Scientist: The target is the bacterial Peptidase M15A: MSLIEYKLKSAWPKSRYPNISFDEWACSHSGRCVVDKDFLDRLQALRTKLGFPLIITSGYRSETHPVEAKKKKLGAHTTGKAVDIKISGAKAWELLMSCSEFGFTGIGLKQTGDMDSRFIHLDTMTEGEGFPRPWVWTY

The starting design is a nanobody: QVQLVESGGGLVQPGGSLRLSCAASRSLSGIAYTGWYRQAPGKERESVASHRSGGSPKYADSVKGRFTISRDNAKNTVYLQMNSLKPEDTAVYYCTTAEVNSPYASWGQGTQVTVSS

Here is the predicted structure of the unmutated complex.
Amino acid sequence: MSLIEYKLKSAWPKSRYPNISFDEWACSHSGRCVVDKDFLDRLQALRTKLGFPLIITSGYRSETHPVEAKKKKLGAHTTGKAVDIKISGAKAWELLMSCSEFGFTGIGLKQTGDMDSRFIHLDTMTEGEGFPRPWVWTY
Amino acid sequence: QVQLVESGGGLVQPGGSLRLSCAASRSLSGIAYTGWYRQAPGKERESVASHRSGGSPKYADSVKGRFTISRDNAKNTVYLQMNSLKPEDTAVYYCTTAEVNSPYASWGQGTQVTVSS
């Protein structure tokens, strides 16, 4: 079992994830913080390689999160194996050129509209979980 | 969303053949990914065959050379030809498809295949 729930912010493994906080990973709706260790290890490694902060706008989402509750089937964020990163321009290019090295095979692009709304979705979902991968899509 | 209905399952002896069909509720022209998965009792669901538009079909090692995925766009149907069936192939088989710009696959309800003497 690769999933771990951190019920207390003080239990967050800061030494393992020095650049990813409890607050930015926890579901913005429910406050629950569920981590897939393999996924978050890969995300930390990507962040370390890139050398600049990743602005995480969504990590784990509980089933009750408004975005997830609207779906007929639960999305990748409910597994702890997906992240949305606010990013554009040159930094987005650097992220995209590096992310496959760390096993991110699901790439969703929102690079239109207001700069504050632009992001890249990364995930490690698999075909066995019902996600065609590797895969790129646009929002 | 595409609705998928599998058919063609049943009971067959070892060494036999079956052809599974997966009827789609609308045109396959926007479908960039088709696949077949199976789940035996007490086991995790596993990929059996998949085909991405523009690429070659991929098969699990356990079925390579025995199974063939194909599709007929005129009939909006995806097929799995299963030859030289073994008792180990006994499972519920599921069809799946994904549209070009969707991160998600659609799934059918499954069809039972039983390989037994």
């Amino acid at each position: 079992m690769s999933l771990i729930e951190y019920k207390l912010k003080s239990a967050w493994p800061k030494s393992r994830y020095p650049n990813i906080s409890f607050d930015e990973w926890a579901c913005s709706h429910s406050g629950r913080c569920v981590v897939d260790k393999d996924f978050l290890d890969r995300l930390q490694a990507l962040r370390t390689k890139l050398g600049f902060p990743l602005i995480i706008t969504s990590g784990y989402r509980s089933e009750t999160h408004p975005v997830e509750a609207k779906k007929k089937k639960l999305g990748a964020h409910t597994t702890g194996k997906a992240v949305d990163i606010k990013i554009s321009g040159a930094k987005a290019w650097e992220l995209l050129m590096s992310c496959s090295e760390f096993g991110f095979t699901g790439i969703g692009l929102k690079q239109t509209g207001d700069m504050d709304s632009r992001f890249i979705h990364l995930d490690t979902m698999t075909e066995g979980e019902g996600f065609p991968r590797p895969w790129v899509w646009t929002y | 969303q595409v609705q998928l209905v599998e058919s063609g399952g049943g009971l067959v002896q070892p060494g036999g053949s079956l052809r599974l069909s997966c009827a789609a509720s609308r045109s396959l022209s926007g479908i960039a990914y088709t696949g077949w998965y199976r789940q035996a009792p007490g086991k995790e669901r596993e990929s059996v065959a998949s085909h991405r538009s523009g690429g070659s079909p991929k098969y699990a090692d356990s079925v390579k050379g025995r199974f063939t995925i194909s599709r007929d766009n005129a009939k909006n149907t995806v097929y799995l030809q299963m030859n030289s069936l073994k008792p180990e192939d006994t499972a519920v088989y599921y069809c799946t498809t994904a549209e070009v710009n969707s991160p998600y696959a659609s799934w059918g309800q499954g069809t039972q295949v039983t390989v037994s003497s």

How does it sit on the target?

Colleague: Every structure and binding outcome here is computed, and none is measured. Numbering is sequential along each chain, without an antibody scheme.

The binder's CDR3 lies along target residues Gly130 to Thr138, a loop running into a strand, and hydrogen-bonds to their backbone. Binder Tyr33, Tyr37 and Arg52 gather around target Glu127. Binder Ala32 and Tyr33 rest against target Trp135, while Tyr33 and Ala98 meet target Pro132.

Scientist: What does R52K in the binder's CDR2 do?

Colleague: It is predicted to be harmless, with no real gain, so the parent sequence stays. Like arginine, lysine forms a salt bridge with target Glu127 and a hydrogen bond to the Arg133 backbone. Either long, positive side chain seems to serve.

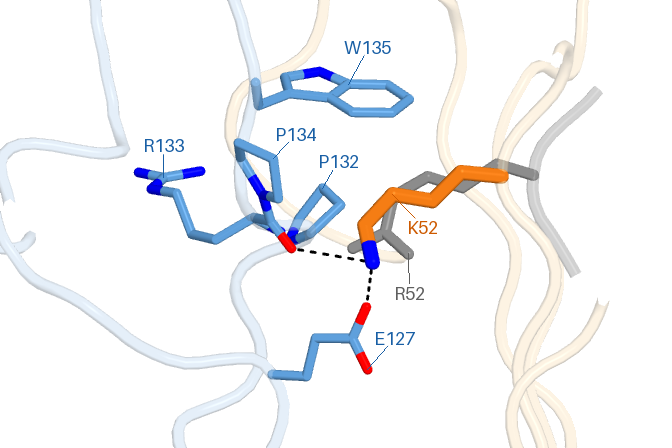
R52K near target Glu127, Arg133 and Trp135, with the old side chain gray, the new one orange and target residues blue. In every panel, a dashed line is a polar contact in that particular model; some don't hold up in repeat predictions, and the text doesn't count them.

Scientist: And Y104H, in CDR3?

Colleague: Computed binding goes down. Tyrosine hydrogen-bonds to target Lys71 and lies against Gly75 and Phe131. The smaller histidine may not span these partners, though the variant has no reliable modelled placement to confirm that.

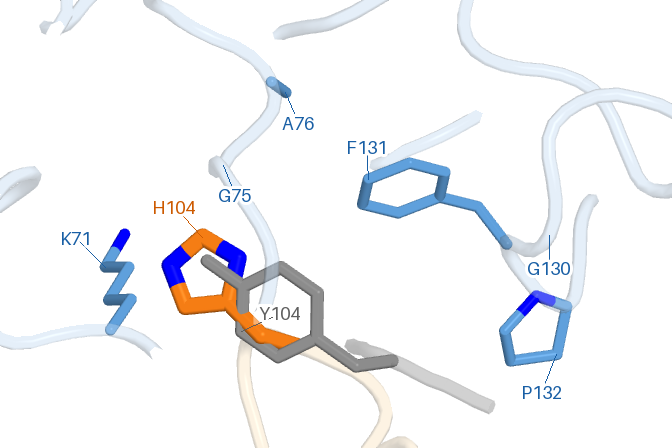
Y104H beside target Lys71, Gly75 and Phe131.

Scientist: What about A105L, next door?

Colleague: The predicted effect is negative. Binder Ala105 makes a backbone-to-backbone hydrogen bond with target Gly130. Leucine could in principle keep it, but this variant's position is uncertain, so the contacts leave the loss unexplained.

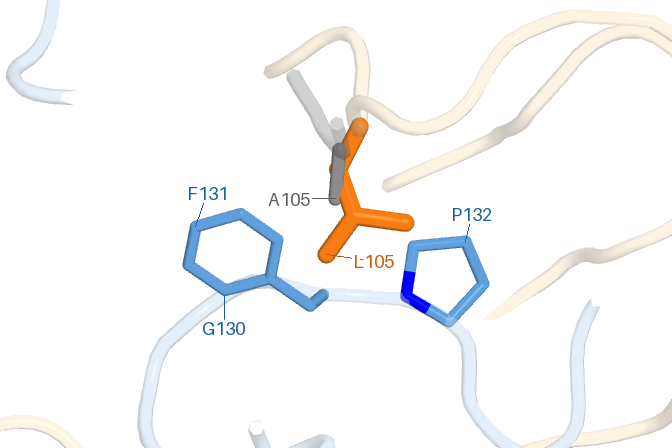
A105L with target Gly130, Phe131 and Pro132.

Scientist: How does E99D, also in CDR3, fare?

Colleague: It is predicted to weaken binding. Binder Glu99 only grazes target Trp135, and aspartate keeps the charge on a shorter side chain. No dependable complex emerges, and so faint a contact offers little explanation.

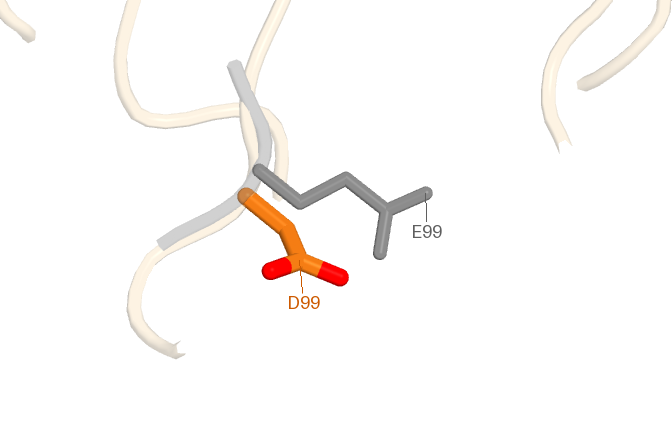
E99D, with no target residue near enough to draw.

Scientist: Back at binder position 105, what does A105H give?

Colleague: That replacement is predicted to be harmful. A polar ring takes the place of alanine's methyl group, and the arrangement is too uncertain to say whether the backbone bond to target Gly130 survives.

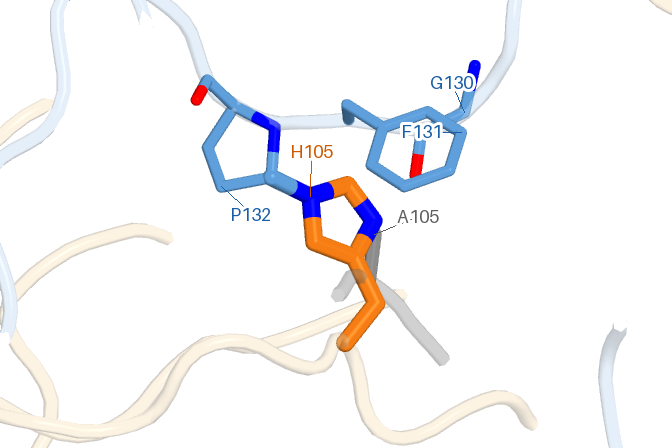
A105H alongside target Gly130, Phe131 and Pro132.

Scientist: And S102V in the same loop?

Colleague: Computed binding falls. Binder Ser102 has a backbone hydrogen bond with target Trp135, while the valine variant cannot be placed reliably. A branched, nonpolar side chain might disturb the loop shape that supports this bond.

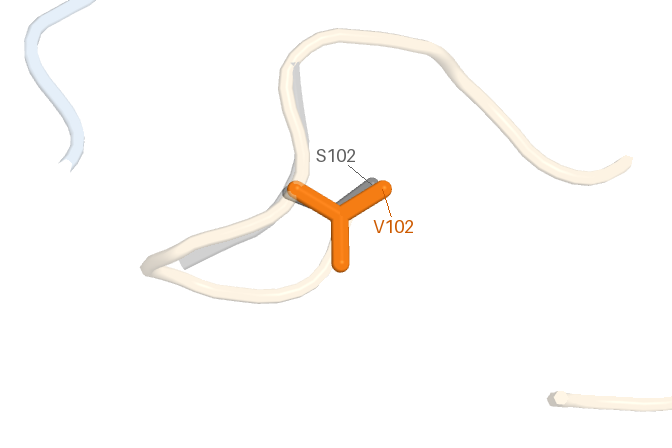
S102V, with no target residue within drawing range.

Scientist: Suppose CDR2 and CDR3 change together, as S53V/E99D/A105L.

Colleague: The predicted effect is negative, so the starting design remains the parent sequence. Binder Ser53 has no consistent target contact, and the other replacements, near target Trp135 and Gly130, are each unfavorable alone. Without a trustworthy structure, the blame cannot be divided.

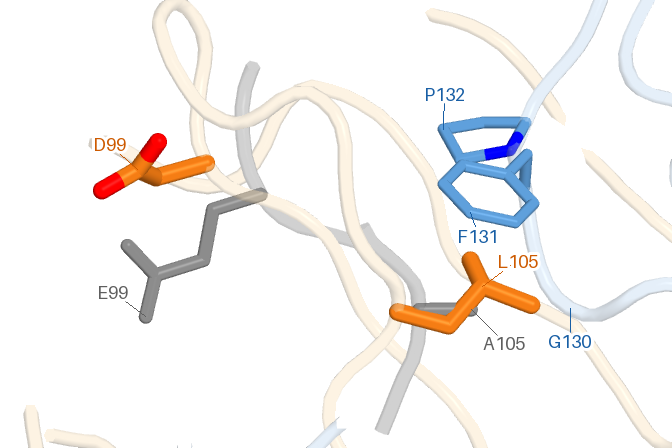
A105L and E99D, shown with target Gly130, Phe131 and Pro132.

Scientist: What about R52K/E99D/A105L?

Colleague: Computed binding goes up greatly, and this variant becomes the parent sequence. Binder Lys52 keeps the salt bridge to target Glu127 and the bond to the Arg133 backbone, and now also presses against Arg133 and Trp135. Binder Leu105 trades alanine's backbone bond for packing against target Gly130, Phe131 and Pro132, a largely nonpolar patch suited to leucine. Binder Asp99, like glutamate, just brushes Trp135.

Unchanged binder residues respond too. Tyr33 and Ser50 gain hydrogen bonds to target Glu127, and Lys58 gains a salt bridge to it, while framework Trp107 loses contact with target Gly130. None of these replacements helps alone, so the benefit seems to come from combining them, perhaps through a subtly different seating.

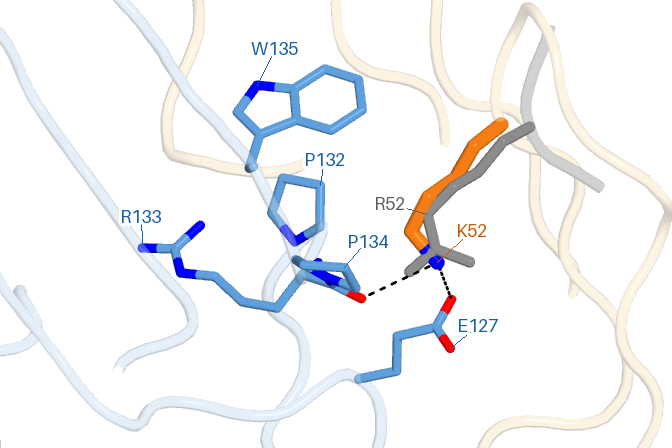
R52K within this variant, near target Glu127, Arg133 and Trp135.

Scientist: From that parent sequence, how does S50A/K52M/L105V do?

Colleague: It is predicted to weaken binding severely. In CDR2, alanine lacks the hydroxyl and methionine the charge that engage target Glu127. In CDR3, valine has less reach than leucine toward target Phe131 and Pro132. Any of these could matter, and no convincing complex is available to separate them.

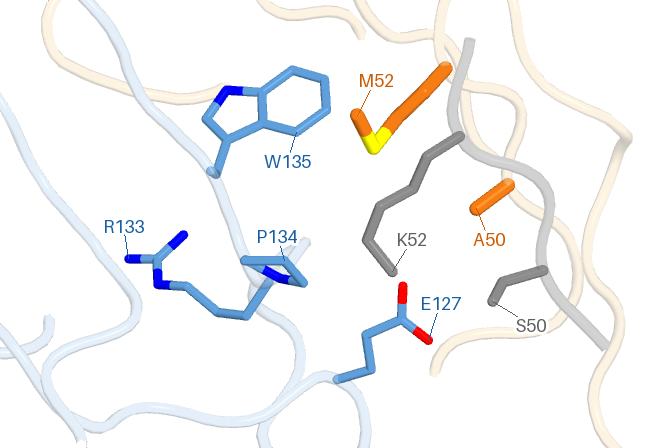
K52M and S50A with target Glu127, Arg133 and Trp135.

Scientist: And K52A alone?

Colleague: The predicted effect is strongly negative. The variant's placement is unresolved, but a methyl group cannot reproduce lysine's salt bridge to target Glu127 or its reach to Arg133 and Trp135. Since arginine is tolerated in the starting design, this position appears to need length and positive charge.

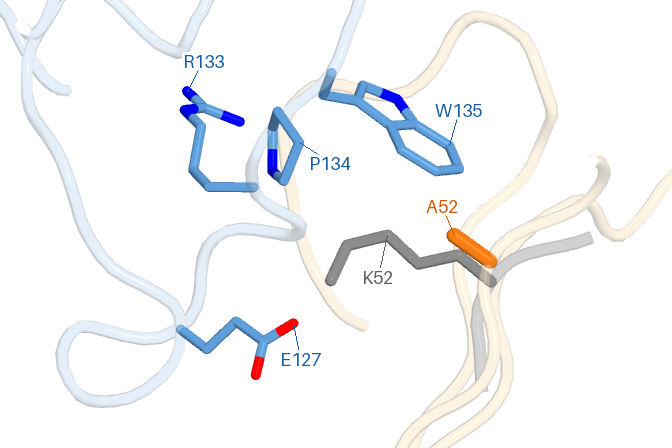
K52A near target Glu127, Arg133 and Trp135.

Scientist: What happens with A32G/S50K/P103Y, which alters every CDR?

Colleague: Computed binding drops sharply, and the binder has no well-defined position. Glycine removes the methyl group resting on target Trp135. Lysine might crowd the space where serine bonds to target Glu127, despite its complementary charge. Tyrosine replaces a rigid proline that lies against target Trp137 and has a backbone hydrogen bond with Arg133. Their individual shares are unknown.

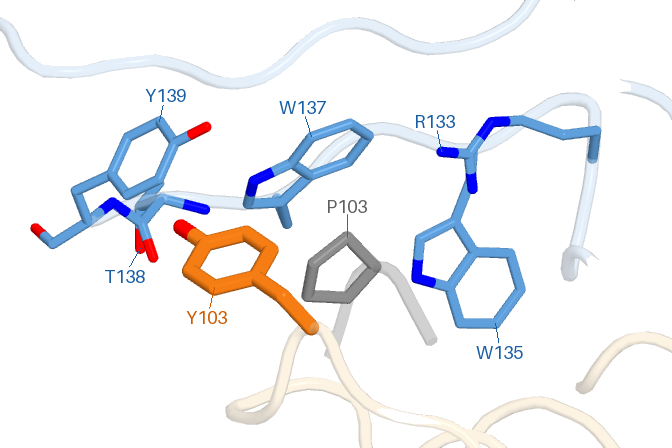
P103Y, with the variant laid onto the parent sequence's pose, near target Arg133, Trp135 and Trp137.

Scientist: And N101S/P103N/L105A, all in CDR3?

Colleague: That is predicted to be very harmful. In the parent sequence, Asn101 hydrogen-bonds to target Thr138, Pro103 meets target Trp137, and Leu105 covers the patch around target Phe131. The new contacts cannot be read with confidence. Shorter side chains at 101 and 105 and a looser loop plausibly contribute, but no replacement is isolated.

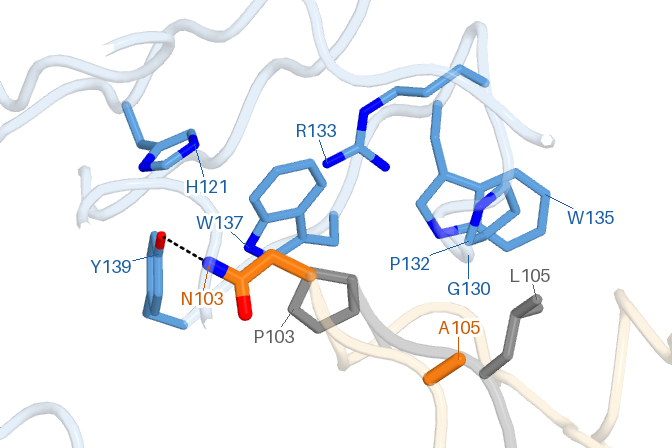
P103N and L105A with target Gly130, Pro132, Arg133 and Trp137.

Scientist: What does G55L in CDR2 do?

Colleague: It is predicted to strengthen binding, and it joins the parent sequence. Neither glycine nor leucine touches the target consistently, so the contacts do not explain the gain. Leucine might restrict the flexibility of CDR2, but that is conjecture.

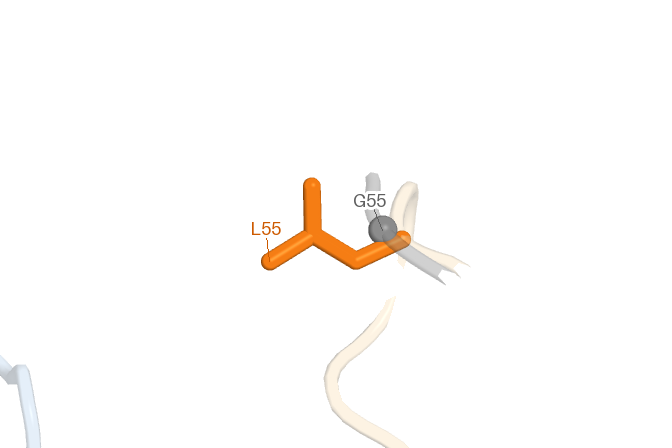
G55L, with no target residue close enough to show.

Scientist: How about N101P in CDR3?

Colleague: Computed binding goes down steeply. Asparagine hydrogen-bonds to both the backbone and side chain of target Thr138, whereas proline only skims Trp137 and Thr138. Losing the amide probably matters, and proline's ring may also strain the loop.

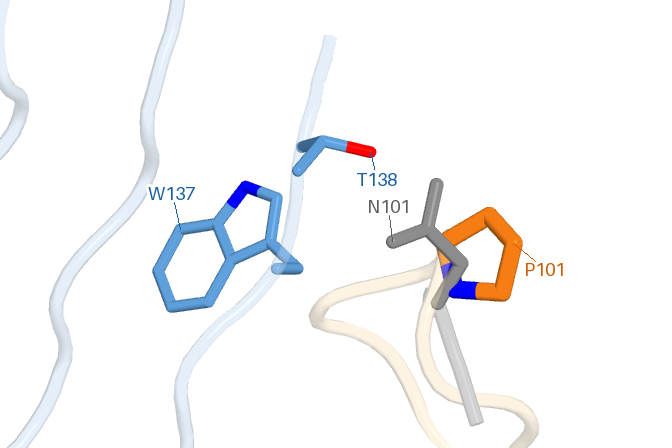
N101P beside target Trp137 and Thr138.

Scientist: And N101A?

Colleague: The predicted effect is negative, though less so than with proline. Alanine also loses the bonds to target Thr138 and makes only glancing contact with Trp137. Together, these variants suggest that asparagine's hydrogen bonds are valuable and that proline carries an extra conformational cost.

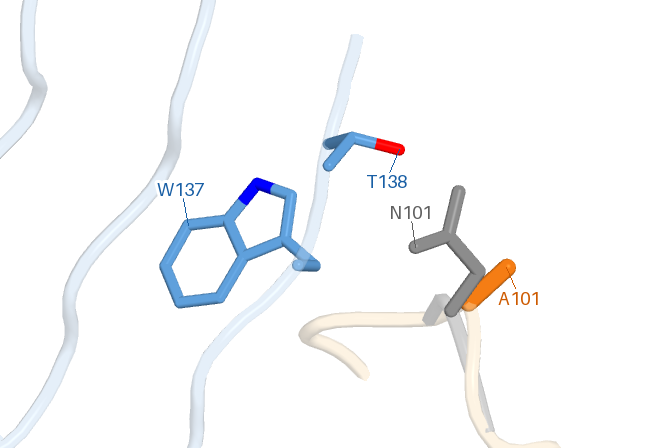
N101A beside target Trp137 and Thr138.

Scientist: Which design is best overall?

Colleague: The one carrying R52K/G55L/E99D/A105L. Its predicted binding is far stronger than the starting design's, and its interface is modelled with confidence. Its sequence is: QVQLVESGGGLVQPGGSLRLSCAASRSLSGIAYTGWYRQAPGKERESVASHKSGLSPKYADSVKGRFTISRDNAKNTVYLQMNSLKPEDTAVYYCTTADVNSPYLSWGQGTQVTVSS

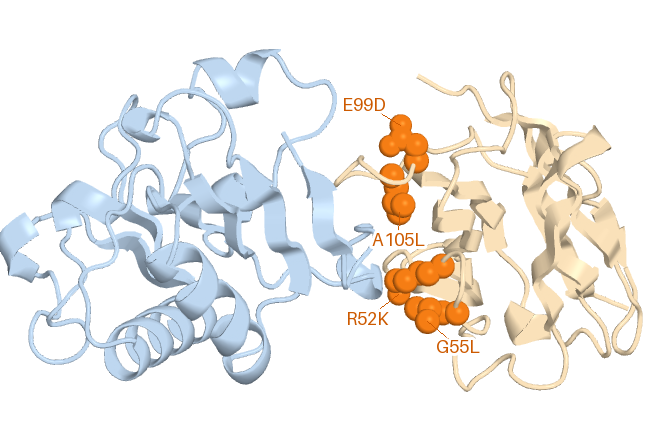
The whole final complex, with the target pale blue, the binder pale orange and side chains that differ from the start as orange spheres.

Scientist: So what does this target want from a binder?

Colleague: The predictions favor surrounding target Glu127 with positive charges and hydrogen-bond donors, here binder Lys52, Lys58, Tyr33 and Ser50, with Tyr37 bonding to its backbone. They also favor a CDR3 that follows the target's loop and strand: Asn101 offers an amide to target Thr138, Ser102 and Pro103 fit compactly along target Arg133, Trp135 and Trp137, and Tyr104 reaches target Lys71 and Phe131. Nonpolar packing completes the interface, with binder Ala32 on target Trp135, and binder Ala98 and Leu105 around target Pro132. Leucine is also preferred at binder position 55, without a steady contact.

They disfavor alanine at binder position 52, alanine or proline at 101, valine at 102, and histidine at 104 or 105. Leu105 and Asp99 are favored only in combination with Lys52, so those replacements are best carried together.